# Nanobody design against ribonuclease VapC

Target, ribonuclease VapC from Alicyclobacillus: MSKSVHPSEMWVDSNVLLRLITGDPPKQAEEVAQLAEYLDRGLVSLRVPAIVFAELCWVLESFYGKHPTEIAKVLEQLTEVKGLEIEEKEIVLEALRDFDEQHVDYIDAYIAAKARHSKCPTVLTWNQKHFRRLQVGHVTPGDVLRSGE

Starting nanobody, numbered sequentially along the chain: QVQLQESGGGLVQAGGSLRLSCAASGRTISDLNMGWFRKAPGKEREFVAAIMAFGDRIYYADSVKGRFAFSRDNAKNTVYLQMNSLKPEDTAVYYCVATENGLYRLPLSSGYDYWGQGTQVTVSS

Predicted structure:
Amino acid sequence: MSKSVHPSEMWVDSNVLLRLITGDPPKQAEEVAQLAEYLDRGLVSLRVPAIVFAELCWVLESFYGKHPTEIAKVLEQLTEVKGLEIEEKEIVLEALRDFDEQHVDYIDAYIAAKARHSKCPTVLTWNQKHFRRLQVGHVTPGDVLRSGE
Amino acid sequence: QVQLQESGGGLVQAGGSLRLSCAASGRTISDLNMGWFRKAPGKEREFVAAIMAFGDRIYYADSVKGRFAFSRDNAKNTVYLQMNSLKPEDTAVYYCVATENGLYRLPLSSGYDYWGQGTQVTVSS
């Protein structure tokens, strides 16, 4: 039992979010359910780093065997949870949509979204097919080196 | 909007079995956290069993673990509760429950937005 001042806002790591989504493992199930209730009641506010979504996509696809459509759906729902403050929410949502619809890795979709929302809308890459599907300017290292002559 | 329809309740002797069904409409059950709660006269609603939409683990209340088996059939958009080794203490109205909220809150009745009308299970000694 504690009588300390409750922080109203803190950062959250990917493992806590994964538990909130899955309820795994069972030994933490009660605490996770109570945390979700605290979020709904506005008793805590959790800041979610944008990079966490890349890890969540990878874990849910590689470890849980989920399809990108299912992953995008649950992670989009996560961005709407009361009490979660999503870093770069517009960019994250755009990347999740492309991850689902354009059949690209989430990190490529995120990079493309960052570039489109920036002053430097060109991506250096060897993966021209994926970045063409993502409709963002792109060049290869070879292109850069030839132009530097 | 999700609609839930329970069936399969009834009167059974102690030691017997029943299978409850819950047909869902409005949403595919693969998108829902789903489960069962029960309400006995004079008691608060009690968690029985549930599954996360995004997961394969089924969670059971300690009082029913080993006796009840929760399952789902995505093709029929239906979940089931197989109840074996029934005891008089299992007598209750059983409610099918669901929510679109993806967070883990399965043991909490406040975590479910949609509730069926309930089906009576009566276990005689």

All structures and effects described here are computational predictions, and no binding has been measured.

1. F54L with L108W is predicted to diminish binding, so the starting design remains the template. In it, the nanobody's Phe54 (CDR2) nestles among target Ile21, Leu60, Lys66, Glu70 and Val74, while its Leu108 (CDR3) rests on target Ala33. The variant cannot be placed reliably, leaving the cause uncertain, though leucine may underfill the first site or tryptophan crowd the second.

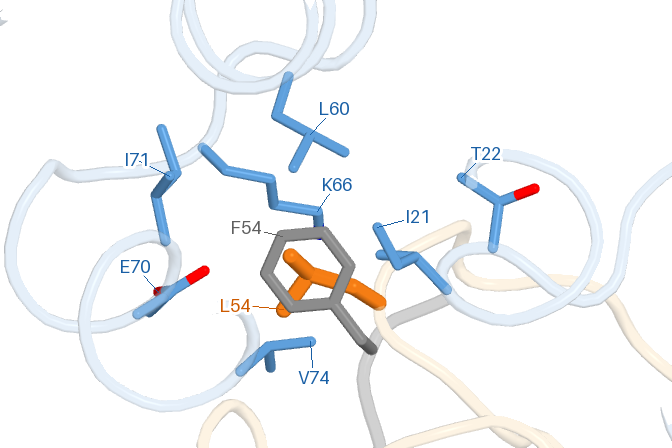
F54L near target Ile21, Leu60 and Val74, with the old side chain gray, the new one orange and target residues blue. These views use one predicted model apiece and draw its polar contacts as dashes; the text counts only contacts that most of the models share.

2. With F54R and Y104N, the predicted effect is negative, and the template stays. The nanobody's Tyr104 (CDR3) normally covers target Gly23, Ala29, Val32 and Ala33 and forms a backbone-to-backbone hydrogen bond with target Leu20. Again no dependable complex emerges. Both mutations put polar groups where aromatic rings meet largely nonpolar surface, a plausible cost.

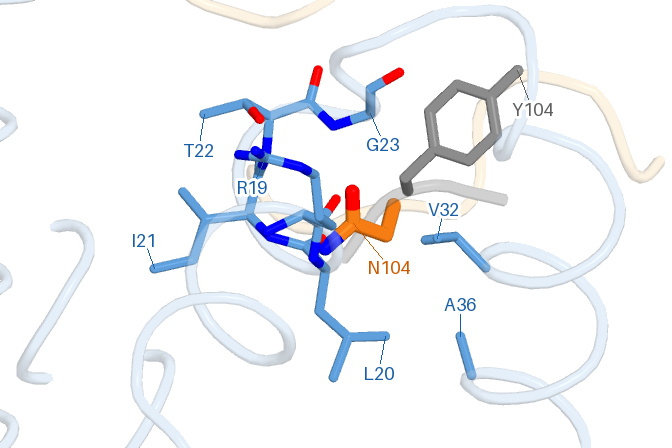
Y104N near target Leu20, Gly23 and Val32, with the variant overlaid on the template's pose.

3. G102L and S109L, both in CDR3, send computed binding sharply up, and the variant becomes the template. Gly102 only grazes the target, whereas Leu102 lies against target Lys73 and Gln77 and hydrogen-bonds to Gln77 through its backbone. The neighboring Leu103 trades target Ala36 and Val81 for Ile21 and Leu78. Position 109 makes no lasting contact either way, so Leu102 is the likelier contributor, although it is not tested alone.

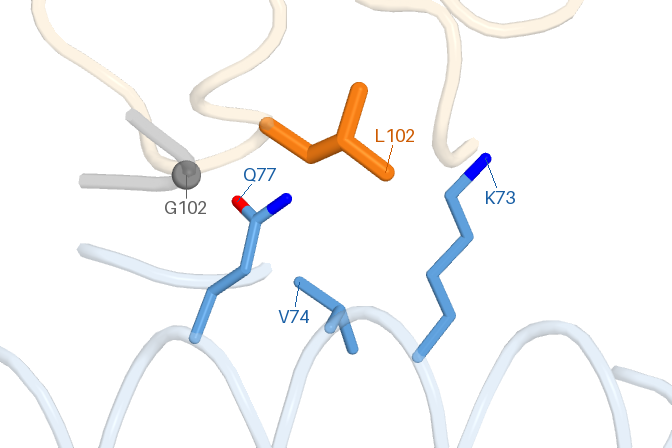
G102L beside target Lys73, Val74 and Gln77.

4. The L102Y, Y104L variant underperforms in silico by a wide margin and is dropped. Its position on the target is too uncertain to read contacts from. Tyrosine may be too bulky beside target Lys73 and Gln77, or leucine may be a poor substitute for a flat ring over target Gly23 and Ala29.

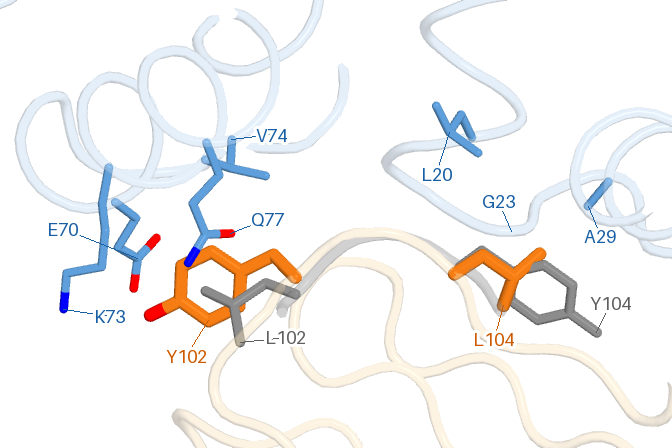
Y104L and L102Y near target Leu20, Gly23, Ala29, Lys73 and Gln77.

5. R57E, L102M, L103I and Y104F together are predicted to diminish binding greatly, and none is retained. In CDR2, Arg57's salt bridge to target Asp24 gives way to a glutamate facing a like charge, the most obvious liability. Met102 shifts to target Val74, Ile103 exchanges target Ile21 for Val81, and the nanobody's Ser110 loses its hydrogen bond to target Glu37. Phe104 preserves the tyrosine's contacts.

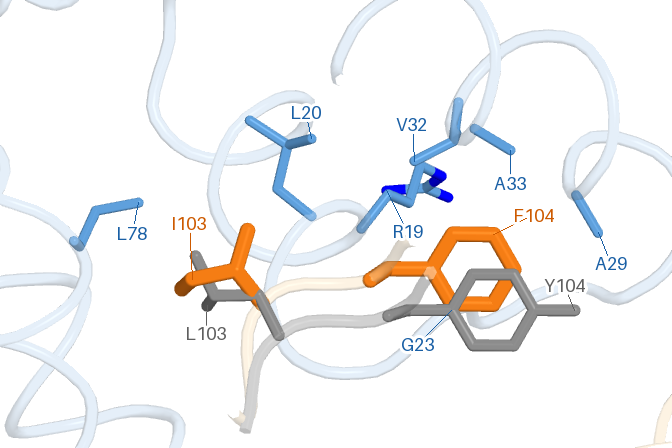
Y104F and L103I near target Leu20, Ala29, Val32, Ala33 and Leu78.

6. For D31T, M52N, R57K and R105L, the predicted effect is strongly negative, leaving the template unchanged. Thr31 (CDR1) gives up the salt bridge to target Lys73, and Leu105 (CDR3) loses the one to target Asp40 without finding another partner. Asn52 (CDR2) replaces methionine's contact with target Thr22 by a hydrogen bond to the Ile21 backbone. Lys57 still pairs with target Asp24. The losses may add up, but their shares cannot be separated.

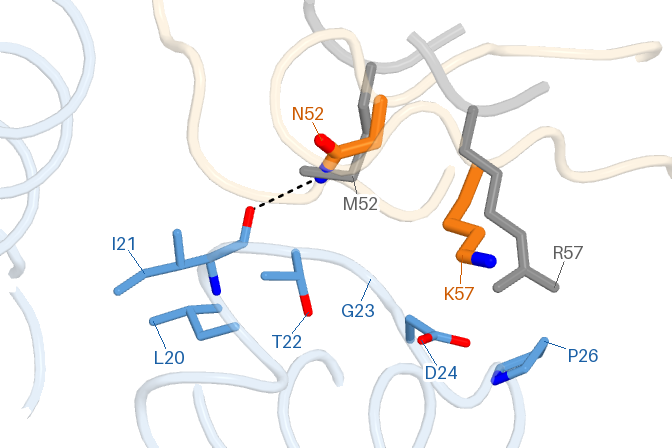
R57K and M52N near target Ile21, Thr22, Asp24 and Pro26.

7. Computed binding goes far down with M52K, R105G, L108K and D113A, and the variant is set aside. Lys52 still touches target Thr22, but Gly105 cannot pair with target Asp40, and Lys108 leaves target Ala33 and Glu37 for a salt bridge with Glu30. Position 113 has no stable contact before or after. The nanobody shifts, breaking Tyr104's backbone bond to target Leu20, which suggests that the new ion pair does not repay a displaced CDR3.

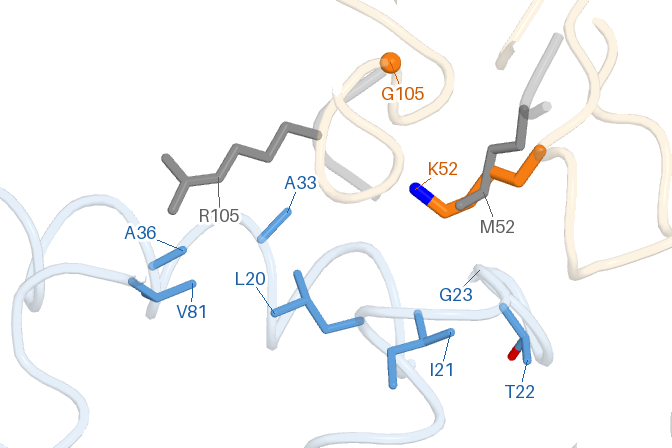
M52K and R105G near target Thr22, Gly23, Ala33 and Ala36.

8. G55I plus R105K is predicted to boost binding, making this variant the template. Lys105 pairs with target Glu37 as well as Asp40, where arginine engages only Asp40. Ile55 (CDR2) merely brushes target Thr22 and Lys66, but the adjacent Phe54 gains a backbone hydrogen bond to that lysine. Better charge pairing, a steadier CDR2 or both could be responsible.

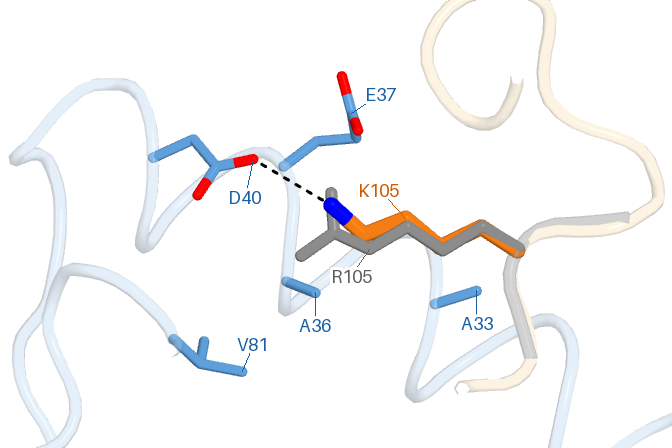
R105K beside target Ala36, Glu37 and Asp40.

9. Combining M52S and I55W has a large negative predicted effect, so the template stands. Trp55 touches target Ile21, Thr22, Leu60, Tyr64 and Lys66 and hydrogen-bonds to the Ile21 backbone. Ser52, however, loses methionine's hold on target Thr22 and Gly23, and the nanobody's Tyr59 (CDR2) loses its bond to the Gly23 backbone. The large ring's extra contacts apparently do not offset the disruption around it.

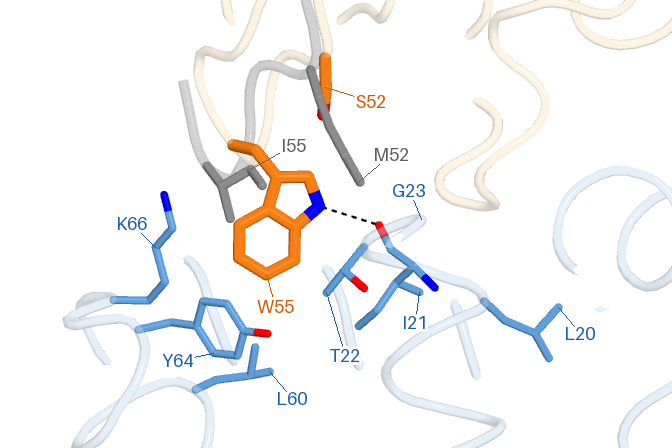
I55W and M52S near target Ile21, Thr22, Leu60, Tyr64 and Lys66.

10. A variant carrying D31S, Y59W, L102A and Y104F outperforms the template in silico and replaces it. Phe104 keeps the backbone bond to target Leu20 and adds Val32 and Ala33, nonpolar neighbors that suit a ring without a hydroxyl. The nanobody's Asn101 gains a hydrogen bond to target Asp40. Against this, Ser31 gives up the salt bridge to target Lys73, Trp59 touches target Gly23 without bonding to it, and Ala102 retains only side-chain contact with target Gln77. The contacts explain the gain only in part.

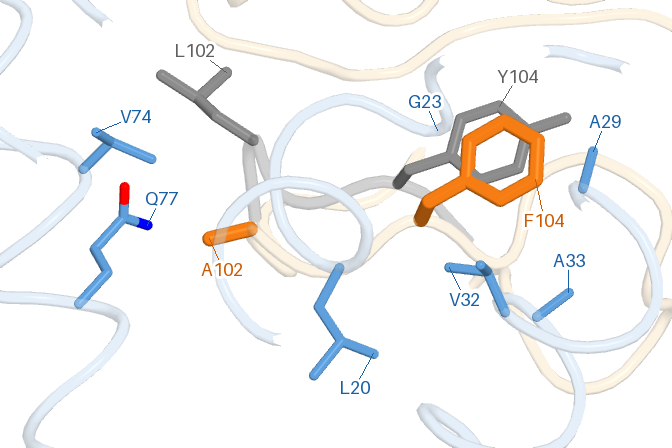
Y104F and L102A near target Leu20, Ala29, Val32, Ala33 and Gln77.

11. K105N and S110A are predicted to diminish binding severely and are not kept. Asn105 loses the salt bridges to target Glu37 and Asp40 and the contact with Ala36, while Ala110 (CDR3) lacks the hydroxyl that bonds to Glu37. Asn101 also releases target Asp40. Leaving this stretch of the target without replacement contacts probably accounts for the drop.

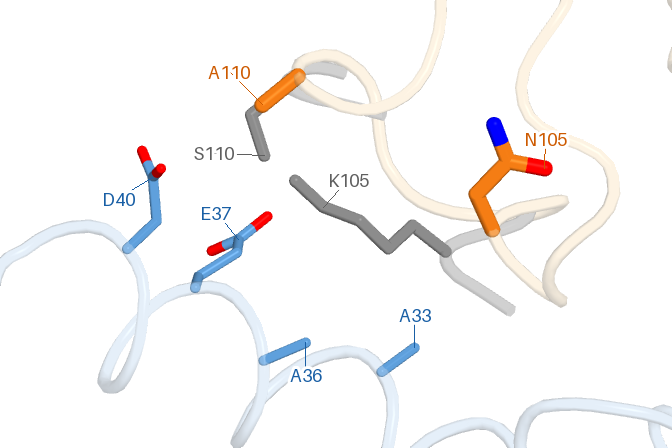
K105N and S110A near target Ala36, Glu37 and Asp40.

12. With M52D, F54P, I55V and F104W, computed binding goes steeply down, and the template holds. The model finds no trustworthy arrangement, so explanations are tentative. Aspartate puts charge where methionine meets target Ile21 and Thr22, proline removes the ring beside target Leu60 and Val74, and valine shortens the reach toward target Tyr64. Tryptophan may overfill the site over target Ala29.

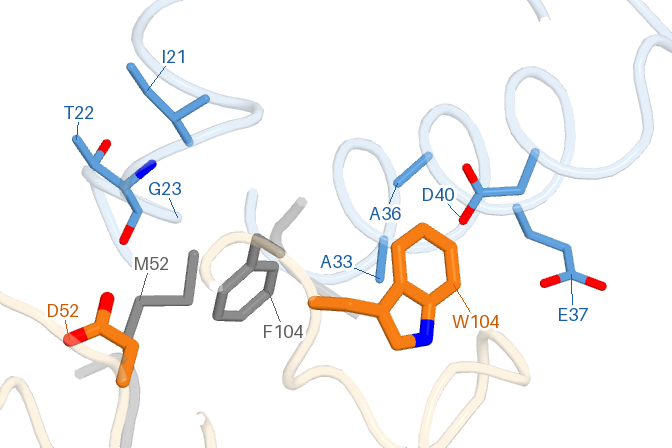
F104W and M52D near target Ile21, Thr22 and Ala33, with the variant overlaid on the template's pose.

13. The pair F104M and K105T heavily underperforms in silico and is discarded. This variant also lacks a well-defined placement. A flexible chain replaces the ring over target Gly23, Ala29, Val32 and Ala33, and threonine is probably too short to take over lysine's contacts with target Ala36, Glu37 and Asp40.

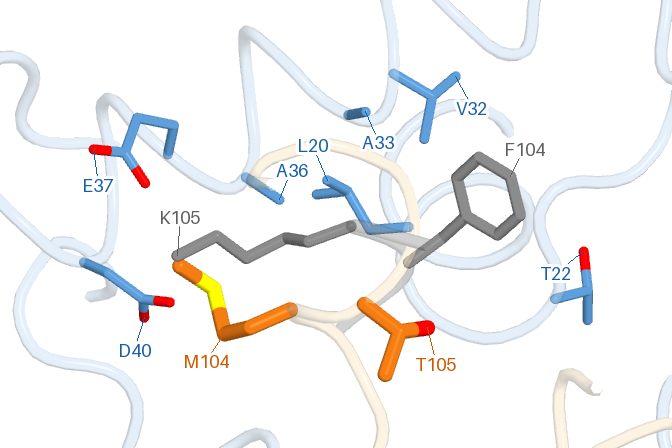
F104M and K105T near target Leu20, Ala33, Glu37 and Asp40, with the variant overlaid on the template's pose.

14. The predicted effect of F54W, R57V, K105R and P107T is strongly negative, so none carries forward. Val57 loses target Asp24 and Pro26, and Thr107 (CDR3) swaps proline's contact with target Ala33 for a hydrogen bond to Glu30. Trp54 stays in its site, gaining target Ile21 but losing Glu70, and Arg105 maintains lysine's salt bridges. The missing Asp24 pairing and a loop loosened by removing proline are plausible causes.

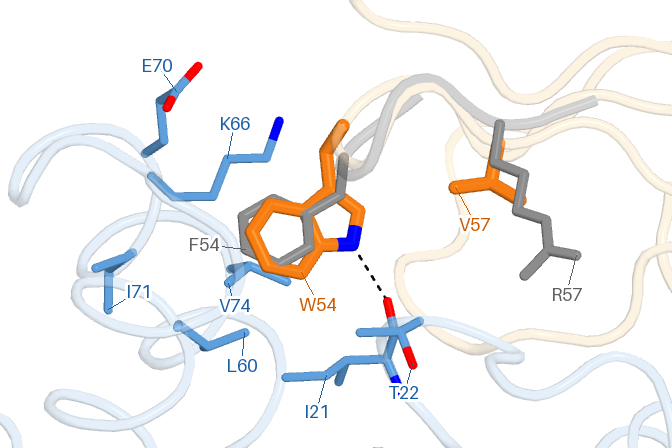
F54W and R57V, with target Ile21, Leu60, Lys66, Glu70 and Val74.

15. W59F, A102L and K105F are predicted to boost binding, and the variant becomes the template. Phe59 adds target Pro26 to its contact with Gly23. Leu102 regains target Lys73 and the backbone bond to Gln77, while Phe54 and Leu103 both recover target Ile21. Phe105 abandons the salt bridges and lies against target Leu20, Ala33 and Ala36, suggesting that nonpolar contact can stand in for charge pairing here.

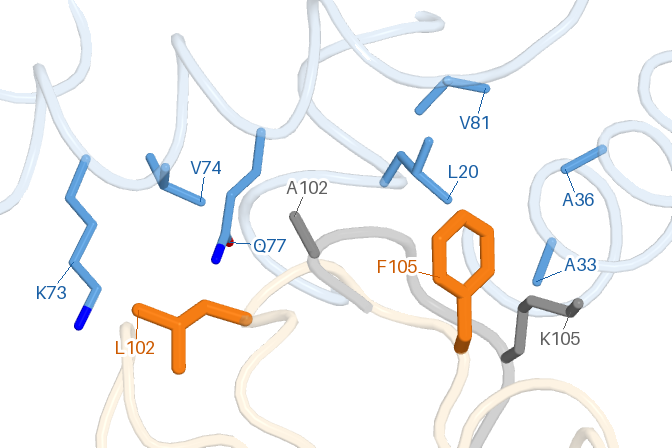
K105F and A102L near target Leu20, Ala33, Ala36, Lys73 and Gln77.

The best design overall is variant 15, which carries D31S, G55I, Y59F, G102L, Y104F, R105F and S109L. It has a confidently modelled interface and far outperforms the starting design in silico.

Final sequence: QVQLQESGGGLVQAGGSLRLSCAASGRTISSLNMGWFRKAPGKEREFVAAIMAFIDRIFYADSVKGRFAFSRDNAKNTVYLQMNSLKPEDTAVYYCVATENLLFFLPLLSGYDYWGQGTQVTVSS

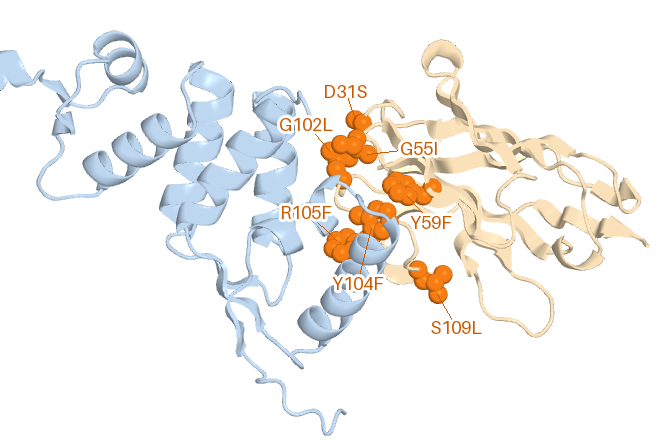
The whole final complex, with the target pale blue, the nanobody pale orange and side chains that differ from the start as orange spheres.

## What this target wants from a binder

The predictions favor a largely nonpolar interface built from CDR2 and CDR3, though every mutation is tested alongside others, so individual preferences are inferred. In CDR2, they favor Phe54 among target Ile21, Leu60 and Val74, Met52 and Ile55 against target Thr22, and an aromatic ring at 59 over target Gly23. Arg57 supplies a positive charge for target Asp24.

In CDR3, they favor leucine at 102 beside target Lys73 and Gln77, with alanine tolerated, and Leu103 against target Leu20, Ile21 and Leu78. Position 104 suits phenylalanine or tyrosine, with its backbone bonded to target Leu20. Position 105 can either pair a positive charge with target Glu37 and Asp40 or lay a phenyl ring on Leu20, Ala33 and Ala36. Leu108 covers target Ala33 and Glu37.

The predictions argue against polar or charged residues at 52, replacing Phe54, removing or reversing the charge at 57, nonaromatic residues at 104, and side chains at 105 that reach neither the acidic nor the nonpolar patch. Tryptophan at 54, 55, 104 or 108 appears only in variants with weaker computed binding.